The target was a bacterial protein containing an antitoxin Xre/MbcA/ParS-like toxin-binding domain. Its binding site was a largely helical surface that mixed nonpolar side chains with charged and polar ones.

Target sequence: MSTLTEILSTDKIPAGEVSVFIKEIIQNTGVTEKTLAQAIGMSESQLHRMISKKSGNYRKHTVRPLERIAILVEEARKTLTAKGAKKWLNTPNPYLHDVAPILCLRSDKELEKVLSILASIKYGFPA

The binder was a nanobody of 126 residues that met this site with its three loops, CDR1, CDR2 and CDR3.

Starting sequence: QVQLQESGGGLVQAGGSLRLSCAASGGIDNLNAMAWFRQAPGKAREFAAGIRLFDDSTDYEDSVKGRFTISRDNAKNTMYLQMNSLKPEDTAVYYCAARGLLRLGTLSDEASYDYWGKGTQVTVSS

Predicted complex (target, then binder):
Amino acid sequence: MSTLTEILSTDKIPAGEVSVFIKEIIQNTGVTEKTLAQAIGMSESQLHRMISKKSGNYRKHTVRPLERIAILVEEARKTLTAKGAKKWLNTPNPYLHDVAPILCLRSDKELEKVLSILASIKYGFPA
Amino acid sequence: QVQLQESGGGLVQAGGSLRLSCAASGGIDNLNAMAWFRQAPGKAREFAAGIRLFDDSTDYEDSVKGRFTISRDNAKNTMYLQMNSLKPEDTAVYYCAARGLLRLGTLSDEASYDYWGKGTQVTVSS
Repeated sequence: MSTLTEILSTDKIPAGEVSVFIKEIIQNTGVTEKTLAQAIGMSESQLHRMISKKSGNYRKHTVRPLERIAILVEEARKTLTAKGAKKWLNTPNPYLHDVAPILCLRSDKELEKVLSILASIKYGFPA
Repeated sequence: QVQLQESGGGLVQAGGSLRLSCAASGGIDNLNAMAWFRQAPGKAREFAAGIRLFDDSTDYEDSVKGRFTISRDNAKNTMYLQMNSLKPEDTAVYYCAARGLLRLGTLSDEASYDYWGKGTQVTVSS
């Protein structure tokens, strides 16, 4: 028995999985589709297509911006509670030049910066 | 901390049925999927069935499709695996697994599961 299917699917994510993932992100962040599209660098039309598409696949790099949001949301919920995370993610932050944290995830490097700001709350610093 | 406890395993003759249960406790509001994996002695653990908690969508390994049905209680604390038309090849330790919210991956992706039960033995005699 070979692992051919497993190897080929590691870089391909079924579109139905991405659709559910996006819906779950919206539910746990409270963002509008407009704000989410902005956060991940897509048009609203592109995002609508990703939400509605049930067949086919996406490459991992296409979904990476969504994964960055998910990583931040998970860490924020651990640090602040579910309600606190929603508020913090959507509130302009002075340490991010008065931009909401959810809009500051353009790259893995930006994610690391936002995570460090979140971590400073854990150790008693305002962020 | 999510904890998973399997039950319902045992010895059954080929062609028979068993129903496995997986009770989940602790932080269960933060789960997006649950699944059953199985491992025969000396072999790799493999996916059997999974259910996505967001919409109750399911997936099955081809060898069990049509014979196994995964479901969950409306109270959302217990997952079940109804196993019908059992074959000696179904003999294995069956593990309940669960994964947290905001995890991307198919239901069959073993690496995506964060929480695991201790397993329950199913033995199908010929």

Residues were numbered sequentially along each chain, not by an antibody convention. Nothing was measured in the laboratory: every structure and every effect on binding was computed. Each mutant was made from, and compared with, the best design up to that point, called the parent sequence.

## Mutant 1: position 102

In CDR3, leucine 102 was changed to phenylalanine. The leucine had rested against target Glu24, Ile25, Ala70 and Val73.

The mutant was predicted to bind about as well as the parent sequence, which was retained. The ring kept those contacts and reached target Asn28 and Glu74, while a backbone hydrogen bond formed to Glu24. This patch apparently had room for a larger nonpolar group but did not reward it.

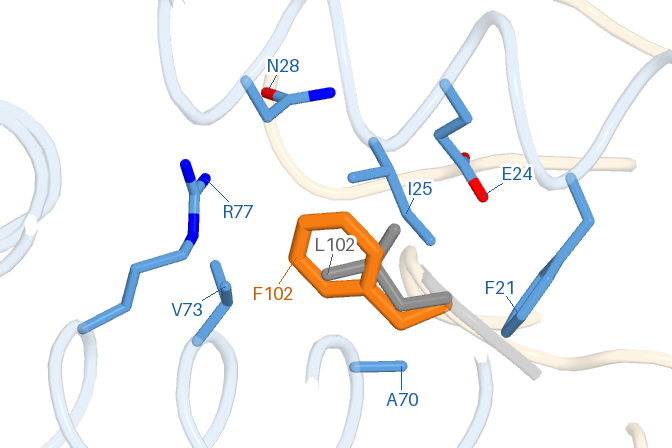
Leucine 102 to phenylalanine, with the old side chain gray, the new one orange and target residues, including Glu24, Ile25 and Val73, blue. These views use one predicted model apiece and draw its polar contacts as dashes; the text goes by what most predictions agree on, which may be fewer bonds.

## Mutant 2: positions 103, 104 and 105

Arginine 103 was changed to glutamate, leucine 104 to glycine and glycine 105 to lysine. The leucine had lain against target Ile13, Glu17, Phe21 and Val63, whereas the arginine only grazed Phe21 and the glycine Glu17.

With these replacements, the predicted complex was far weaker, and they were discarded. No reliable pose emerged. Loss of the leucine's nonpolar contacts was a plausible cause, although the altered charges could also have contributed.

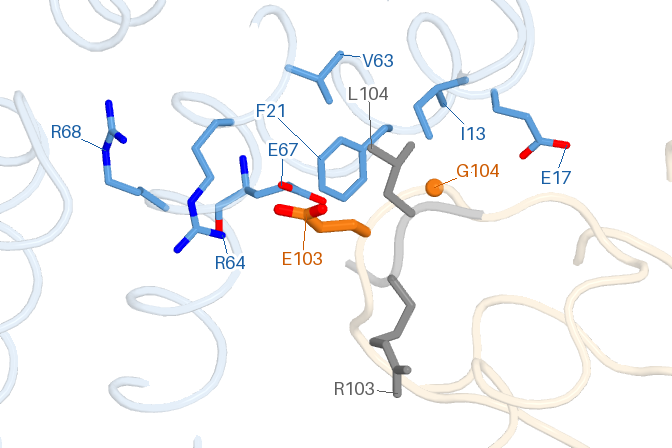
Leucine 104 to glycine and arginine 103 to glutamate, overlaid on the parent pose near target Ile13, Phe21 and Val63.

## Mutant 3: positions 102, 104 and 106

Leucine 102 was changed to alanine, leucine 104 to phenylalanine and threonine 106 to alanine. The leucines had covered the patches around target Ile25 and Phe21, and the threonine had touched target Glu17.

Predicted affinity was similar, so the parent sequence stood. The pose shifted: binder Ala102 met target Ile71, Phe104 lay against target Ile13, Phe21, Val63 and Glu67, and Ala106 scarcely reached target Glu17. The larger ring may have compensated for the smaller side chains.

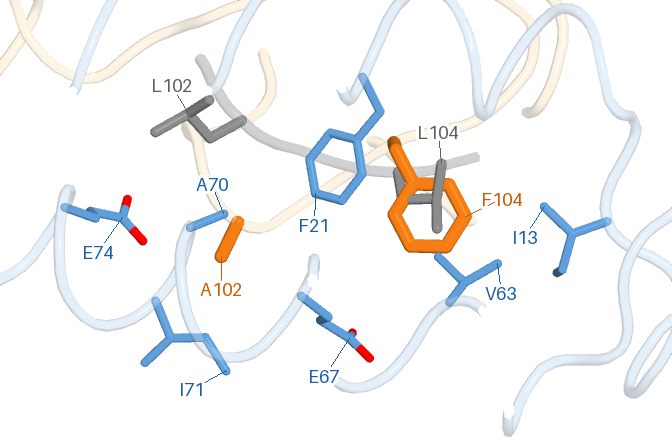
Leucine 104 to phenylalanine and leucine 102 to alanine, with target Phe21, Val63 and Ile71.

## Mutant 4: positions 54 and 104

Phenylalanine 54 in CDR2 was changed to tryptophan, and leucine 104 to valine. The phenylalanine had leaned on target Lys23 and Gln27, and the leucine on the patch around target Phe21.

Relative to the parent sequence, the pair greatly lowered computed affinity and was dropped. The binder could not be placed with confidence. Tryptophan may have been too bulky, valine too short, or both.

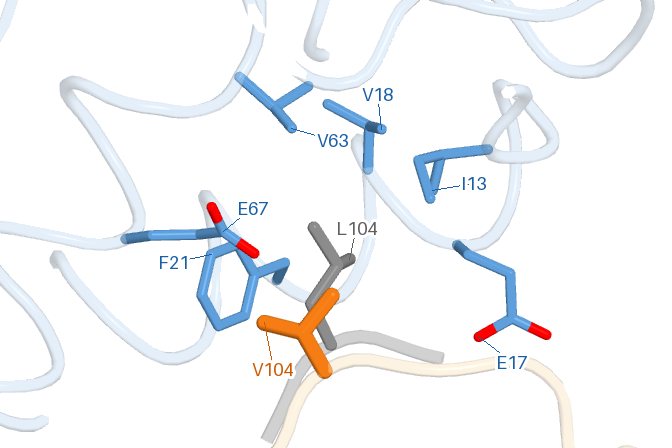
Leucine 104 to valine, overlaid on the parent pose beside target Ile13, Phe21 and Val63.

## Mutant 5: positions 32 and 54

Asparagine 32 in CDR1 was changed to phenylalanine, and phenylalanine 54 to valine. The asparagine had hydrogen-bonded to target Glu24, and the old ring had touched target Lys23 and Gln27.

The predicted effect was to strengthen binding greatly, and this mutant became the parent sequence. Binder Phe32 spread across target Glu24, Asn28 and Arg77, while Val54 met target Lys23 and Glu24. Among other gains, binder Asp55 formed a salt bridge with target Lys23, and binder Leu101 reached target Glu74. The smaller valine may have let CDR2 settle closer, but this comparison could not separate the two replacements.

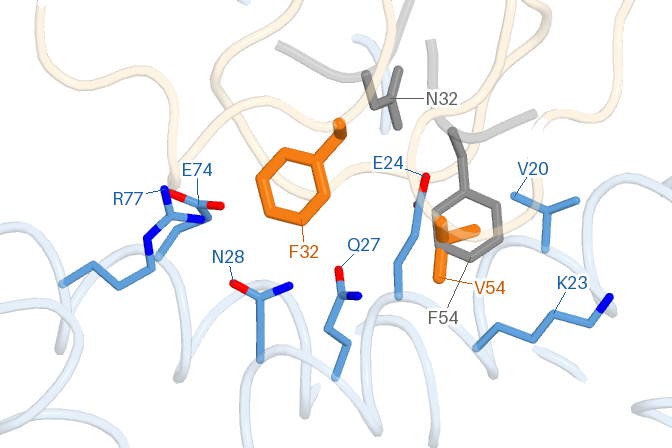
Phenylalanine 54 to valine and asparagine 32 to phenylalanine, with target Lys23, Glu24, Asn28 and Arg77.

## Mutant 6: position 30

Asparagine 30, a CDR1 residue lying against target Arg77, was changed to aspartate.

The mutant was expected to bind about as tightly as the parent sequence and was not kept. The aspartate only brushed target Arg77 and Ala82, suggesting that the opposite charges never paired closely enough to help.

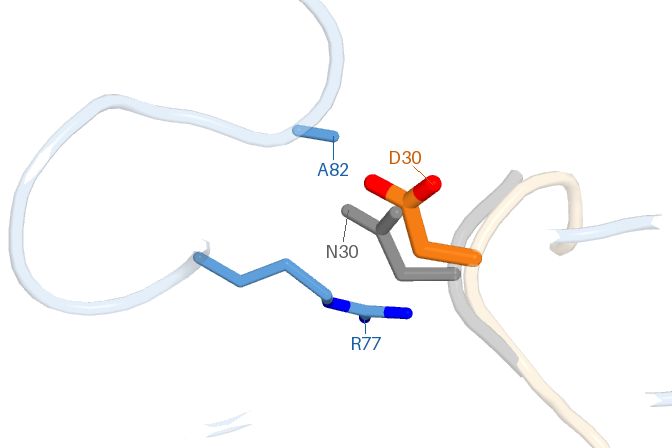
Asparagine 30 to aspartate, beside target Arg77 and Ala82.

## Mutant 7: position 103

Arginine 103, in marginal contact with target Phe21 and Glu24, was changed to lysine.

When lysine was introduced, the modelled complex was about as tight as before, and the parent sequence remained. Lysine skimmed target Phe21. Exchanging one flexible, positive side chain for another at the rim probably disturbed little.

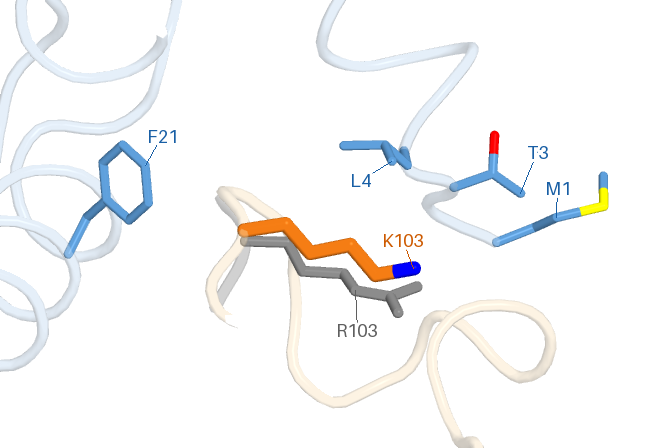
Arginine 103 to lysine, near target Thr3, Leu4 and Phe21.

## Mutant 8: positions 32, 101 and 111

Phenylalanine 32 was changed to tyrosine, leucine 101 to glutamine and alanine 111 to lysine. The ring had covered target Glu24, Asn28 and Arg77. In CDR3, the leucine had touched target Glu74, and the alanine had no lasting contact.

Computed affinity was similar, and none was adopted. Binder Tyr32 hydrogen-bonded to target Asn28 and Glu74 but left Arg77. The glutamine still touched target Glu74, and the lysine found no steady partner. The new hydrogen bonds may only have repaid the cost of displacing water.

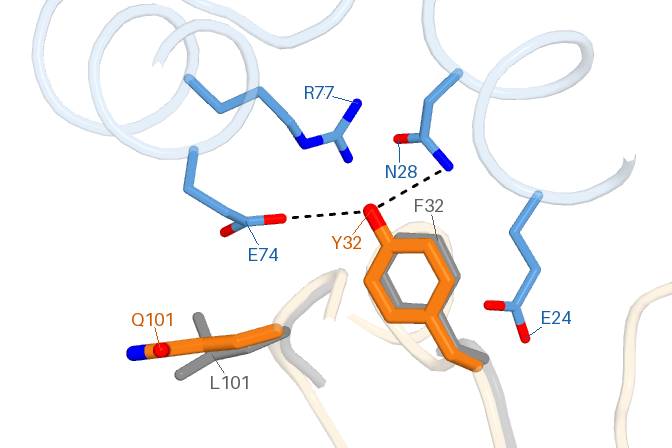
Phenylalanine 32 to tyrosine and leucine 101 to glutamine, with target Asn28, Glu74 and Arg77.

## Mutant 9: position 104

Leucine 104, seated against target Ile13, Glu17 and Phe21, was changed to tyrosine.

Against the parent sequence, this sharply lowered predicted affinity, so leucine stayed. The tyrosine touched target Ile13, Phe21 and Val63 and hydrogen-bonded to Glu67, contacts that did not themselves explain the loss. Phenylalanine had been tolerated here, albeit with other replacements, so the hydroxyl may have suited this nonpolar patch poorly, or a ring may have needed the shifted pose of mutant 3.

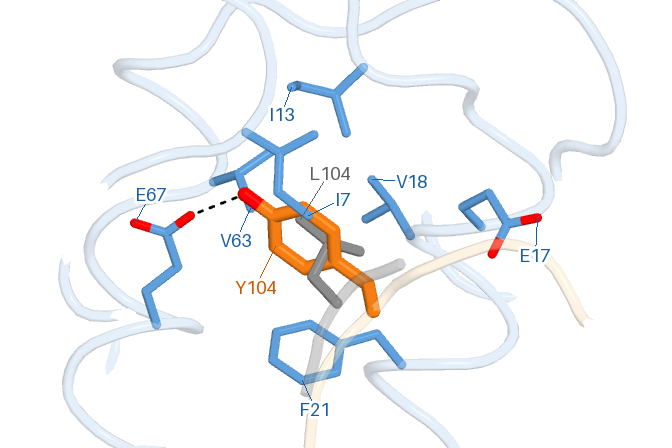
Leucine 104 to tyrosine, among target Ile13, Phe21, Val63 and Glu67.

## Mutant 10: positions 101, 103 and 106

Leucine 101 was changed to arginine, arginine 103 to tyrosine and threonine 106 to proline. The leucine had contacted target Glu74 and the threonine Glu17, while the old arginine grazed target Phe21 and Glu24.

Together they strengthened predicted binding, and all three entered the parent sequence. The proline kept the contact with target Glu17, and the other two touched the target only lightly. Binder Leu104 gained target Val18, although binder Asn30 lost target Arg77 and binder Leu102 lost target Phe21. Proline may have stiffened the loop, and arginine may have complemented acidic target Glu74, but neither was tested alone.

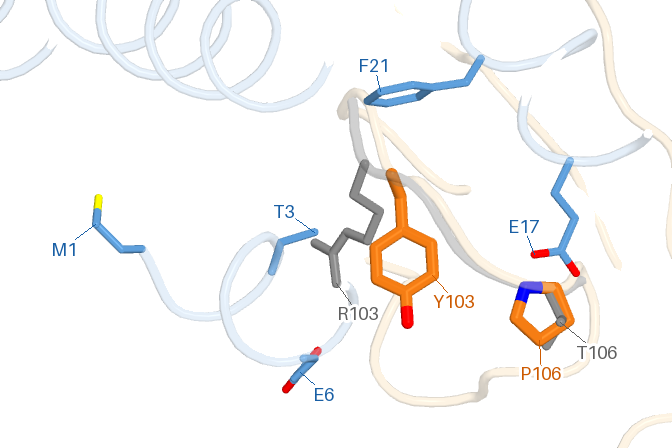
Arginine 103 to tyrosine and threonine 106 to proline, near target Glu17 and Phe21.

## Mutant 11: position 105

Glycine 105, which hardly touched target Glu17, was changed to leucine.

The mutant was predicted to bind less tightly than the parent sequence and was set aside. The leucine reached target Ile7, and binder Arg52 gained a salt bridge to target Glu17. However, binder Leu102 traded target Ile25 for Phe21, and binder Pro106 lost target Glu17. Accommodating a side chain here probably displaced its neighbors in the loop.

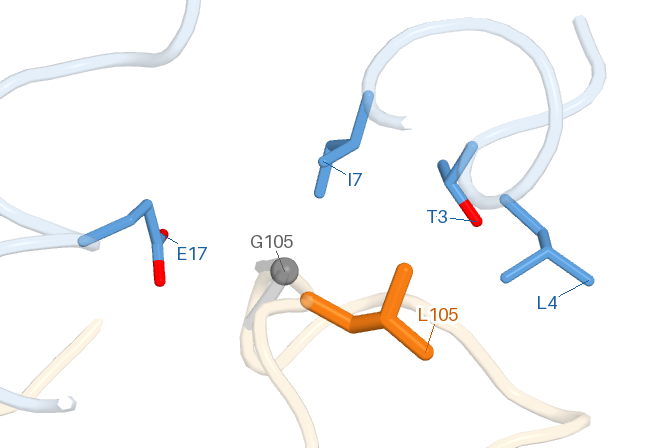
Glycine 105 to leucine, with target Leu4, Ile7 and Glu17.

## Mutant 12: positions 32 and 103

Phenylalanine 32 was changed to lysine, and tyrosine 103 to leucine. The first had lain across target Glu24, Asn28 and Arg77, and the second had skirted target Phe21 and Glu24.

With both introduced, predicted binding was essentially no different, and the parent sequence was kept. The lysine hydrogen-bonded to target Asn28 but approached the like charge of Arg77, effects that may have cancelled. The leucine remained peripheral.

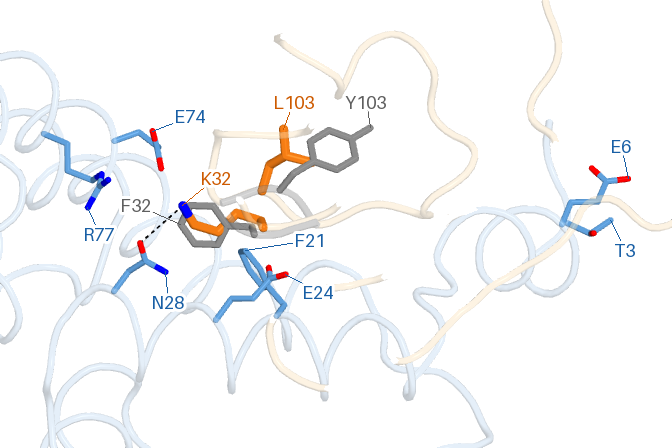
Phenylalanine 32 to lysine and tyrosine 103 to leucine, with target Phe21, Asn28 and Arg77.

## Mutant 13: positions 32, 54 and 106

Phenylalanine 32 was changed to asparagine, valine 54 to tyrosine and proline 106 to leucine. On the target, the phenylalanine had contacted Glu24, Asn28 and Arg77, the valine Lys23 and Glu24, and the proline Glu17.

Predicted affinity was far lower, and the mutant was rejected. The asparagine hydrogen-bonded to target Asn28, the tyrosine lay on target Lys23 and Gln27, and the leucine scarcely met target Glu17. Binder Asp55 lost its salt bridge to target Lys23. That bridge had also been absent with binder Phe54, suggesting that a ring here hindered it.

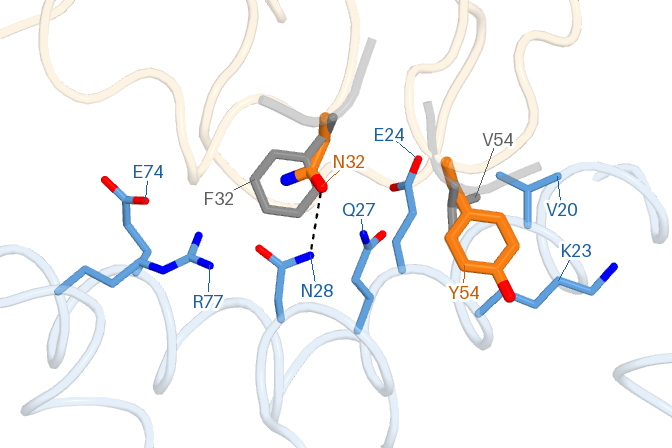
Phenylalanine 32 to asparagine and valine 54 to tyrosine, with target Lys23, Gln27 and Asn28.

## Mutant 14: position 32

Phenylalanine 32, still against target Glu24, Asn28 and Arg77, was changed to asparagine on its own.

Compared with the parent sequence, this raised predicted affinity and was carried forward. The asparagine touched target Glu24 and hydrogen-bonded to Asn28. Binder Val54 gained target Gln27, and binder Leu102 gained target Asn28 while ceasing to pack against Glu74. A small amide seemed to suit this polar spot. The result traced the loss in mutant 13 to one or both of its other replacements, and hinted that valine had driven the gain in mutant 5.

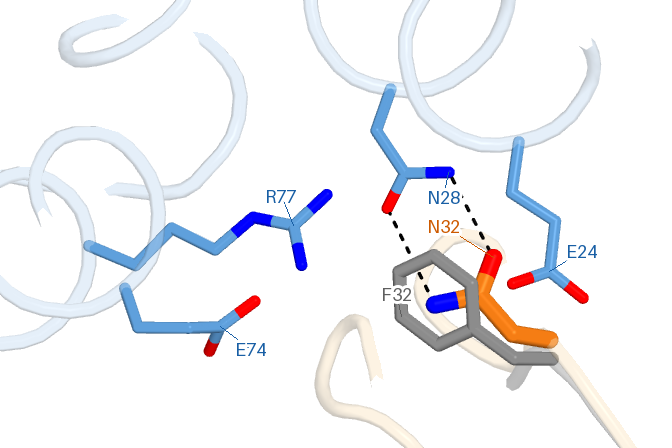
Phenylalanine 32 to asparagine, beside target Glu24, Asn28 and Arg77.

## Mutant 15: position 32

Asparagine 32, in contact with target Glu24 and Asn28, was changed to histidine.

The replacement weakened computed binding and was not retained. Histidine preserved both contacts, including the hydrogen bond, but binder Val54 lost target Gln27 and binder Leu102 lost target Asn28. The larger ring may have held the adjoining loops away from the helix.

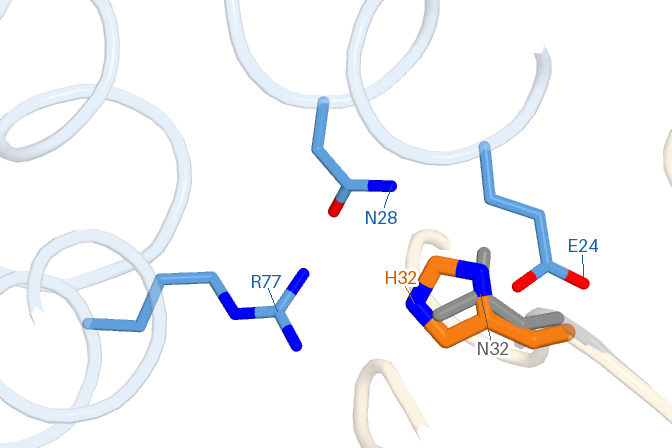
Asparagine 32 to histidine, beside target Glu24, Asn28 and Arg77.

## Mutant 16: positions 54, 102 and 105

Valine 54 was changed to isoleucine, leucine 102 to valine and glycine 105 to serine. On the target, the old valine had touched Lys23, Glu24 and Gln27, the leucine had spanned Glu24, Ile25, Asn28, Ala70 and Val73, and the glycine had grazed Glu17.

The mutant was expected to bind far less tightly, and the parent sequence stood. No dependable pose was obtained, so the cause remained uncertain. Shortening the well-seated leucine while enlarging the other two residues may have spoiled the fit.

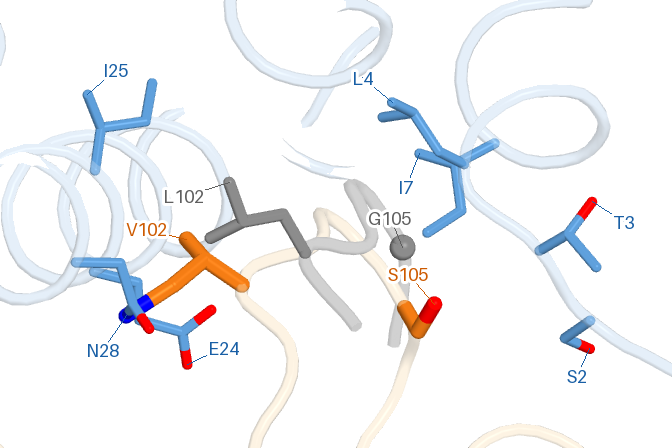
Leucine 102 to valine and glycine 105 to serine, with target Ile7, Glu24, Ile25 and Asn28.

## Mutant 17: positions 52 and 101

Arginine 52 in CDR2 was changed to lysine, and arginine 101 to tyrosine. They had rested on target Val20 and Glu74, respectively.

With this pair, the predicted complex was weaker, and both arginines stayed. The contacts were unchanged and offered no explanation. Removing a positive charge near target Glu74 was one possible cause, and the shorter reach of lysine another.

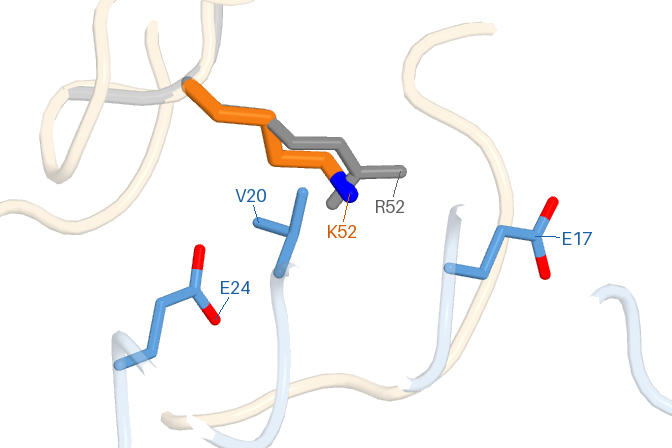
Arginine 52 to lysine, near target Glu17, Val20 and Glu24.

## Mutant 18: positions 101 and 102

Arginine 101 and leucine 102 were each changed to histidine. The arginine had touched target Glu74, to which the leucine made a backbone hydrogen bond while covering the patch around target Ile25.

Computed affinity was far lower, and the mutant was discarded without yielding a trustworthy pose. Polar histidine probably substituted poorly for leucine on a patch that had accepted phenylalanine, although losing the arginine may also have mattered.

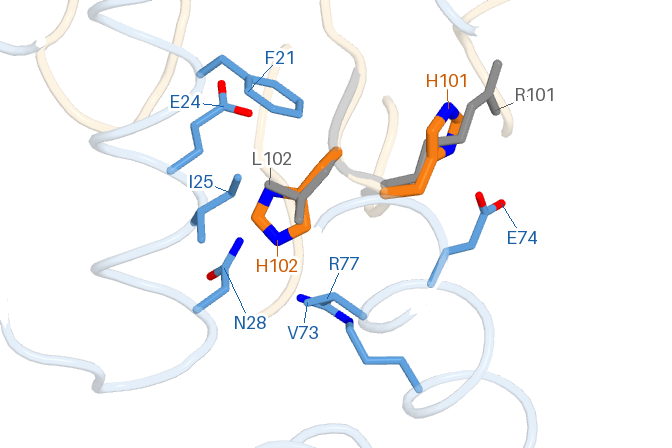
Arginine 101 and leucine 102 to histidine, with target Ile25, Val73 and Glu74.

## What the predictions favored

The best design was mutant 14, which had a confidently modelled interface and was predicted to bind far better than the starting nanobody. It differed from the start by Val54, Arg101, Tyr103 and Pro106.

Final sequence: QVQLQESGGGLVQAGGSLRLSCAASGGIDNLNAMAWFRQAPGKAREFAAGIRLVDDSTDYEDSVKGRFTISRDNAKNTMYLQMNSLKPEDTAVYYCAARGRLYLGPLSDEASYDYWGKGTQVTVSS

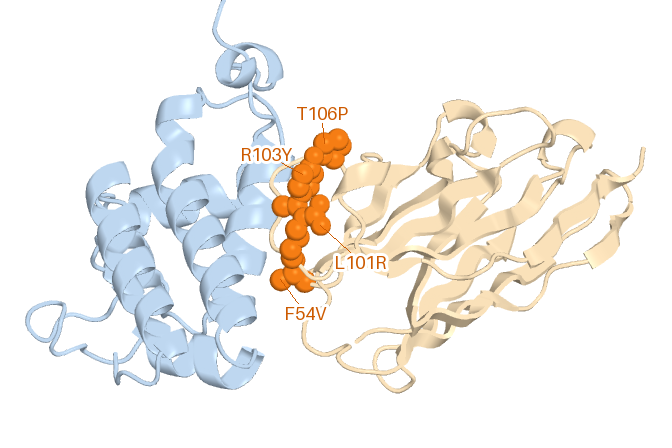
The whole final complex, with the target pale blue, the binder pale orange and side chains that differ from the start as orange spheres.

The predictions favored two nonpolar anchors in CDR3: binder Leu102 on target Ile25, Ala70 and Val73, and binder Leu104 on target Ile13, Val18, Phe21 and Val63. Phenylalanine was tolerated at 102, and alanine there in a shifted pose alongside binder Phe104 and Ala106. Around the anchors, glycine was preferred to leucine at 105. Binder Arg101, Tyr103 and Pro106 helped as a group, although position 103 accepted varied side chains.

In the other loops, the predictions favored compact residues: asparagine at 32, hydrogen-bonded to target Asn28, and valine at 54, with binder Asp55 paired to target Lys23 and binder Arg52 resting on target Val20.

Tyrosine at 104, leucine at 105 and histidine at 32 each lowered predicted affinity. Rings at 54, glycine or valine at 104, and valine or histidine at 102 also looked best avoided, though that evidence came only from combined replacements. Added contacts or hydrogen bonds did not by themselves improve predicted binding.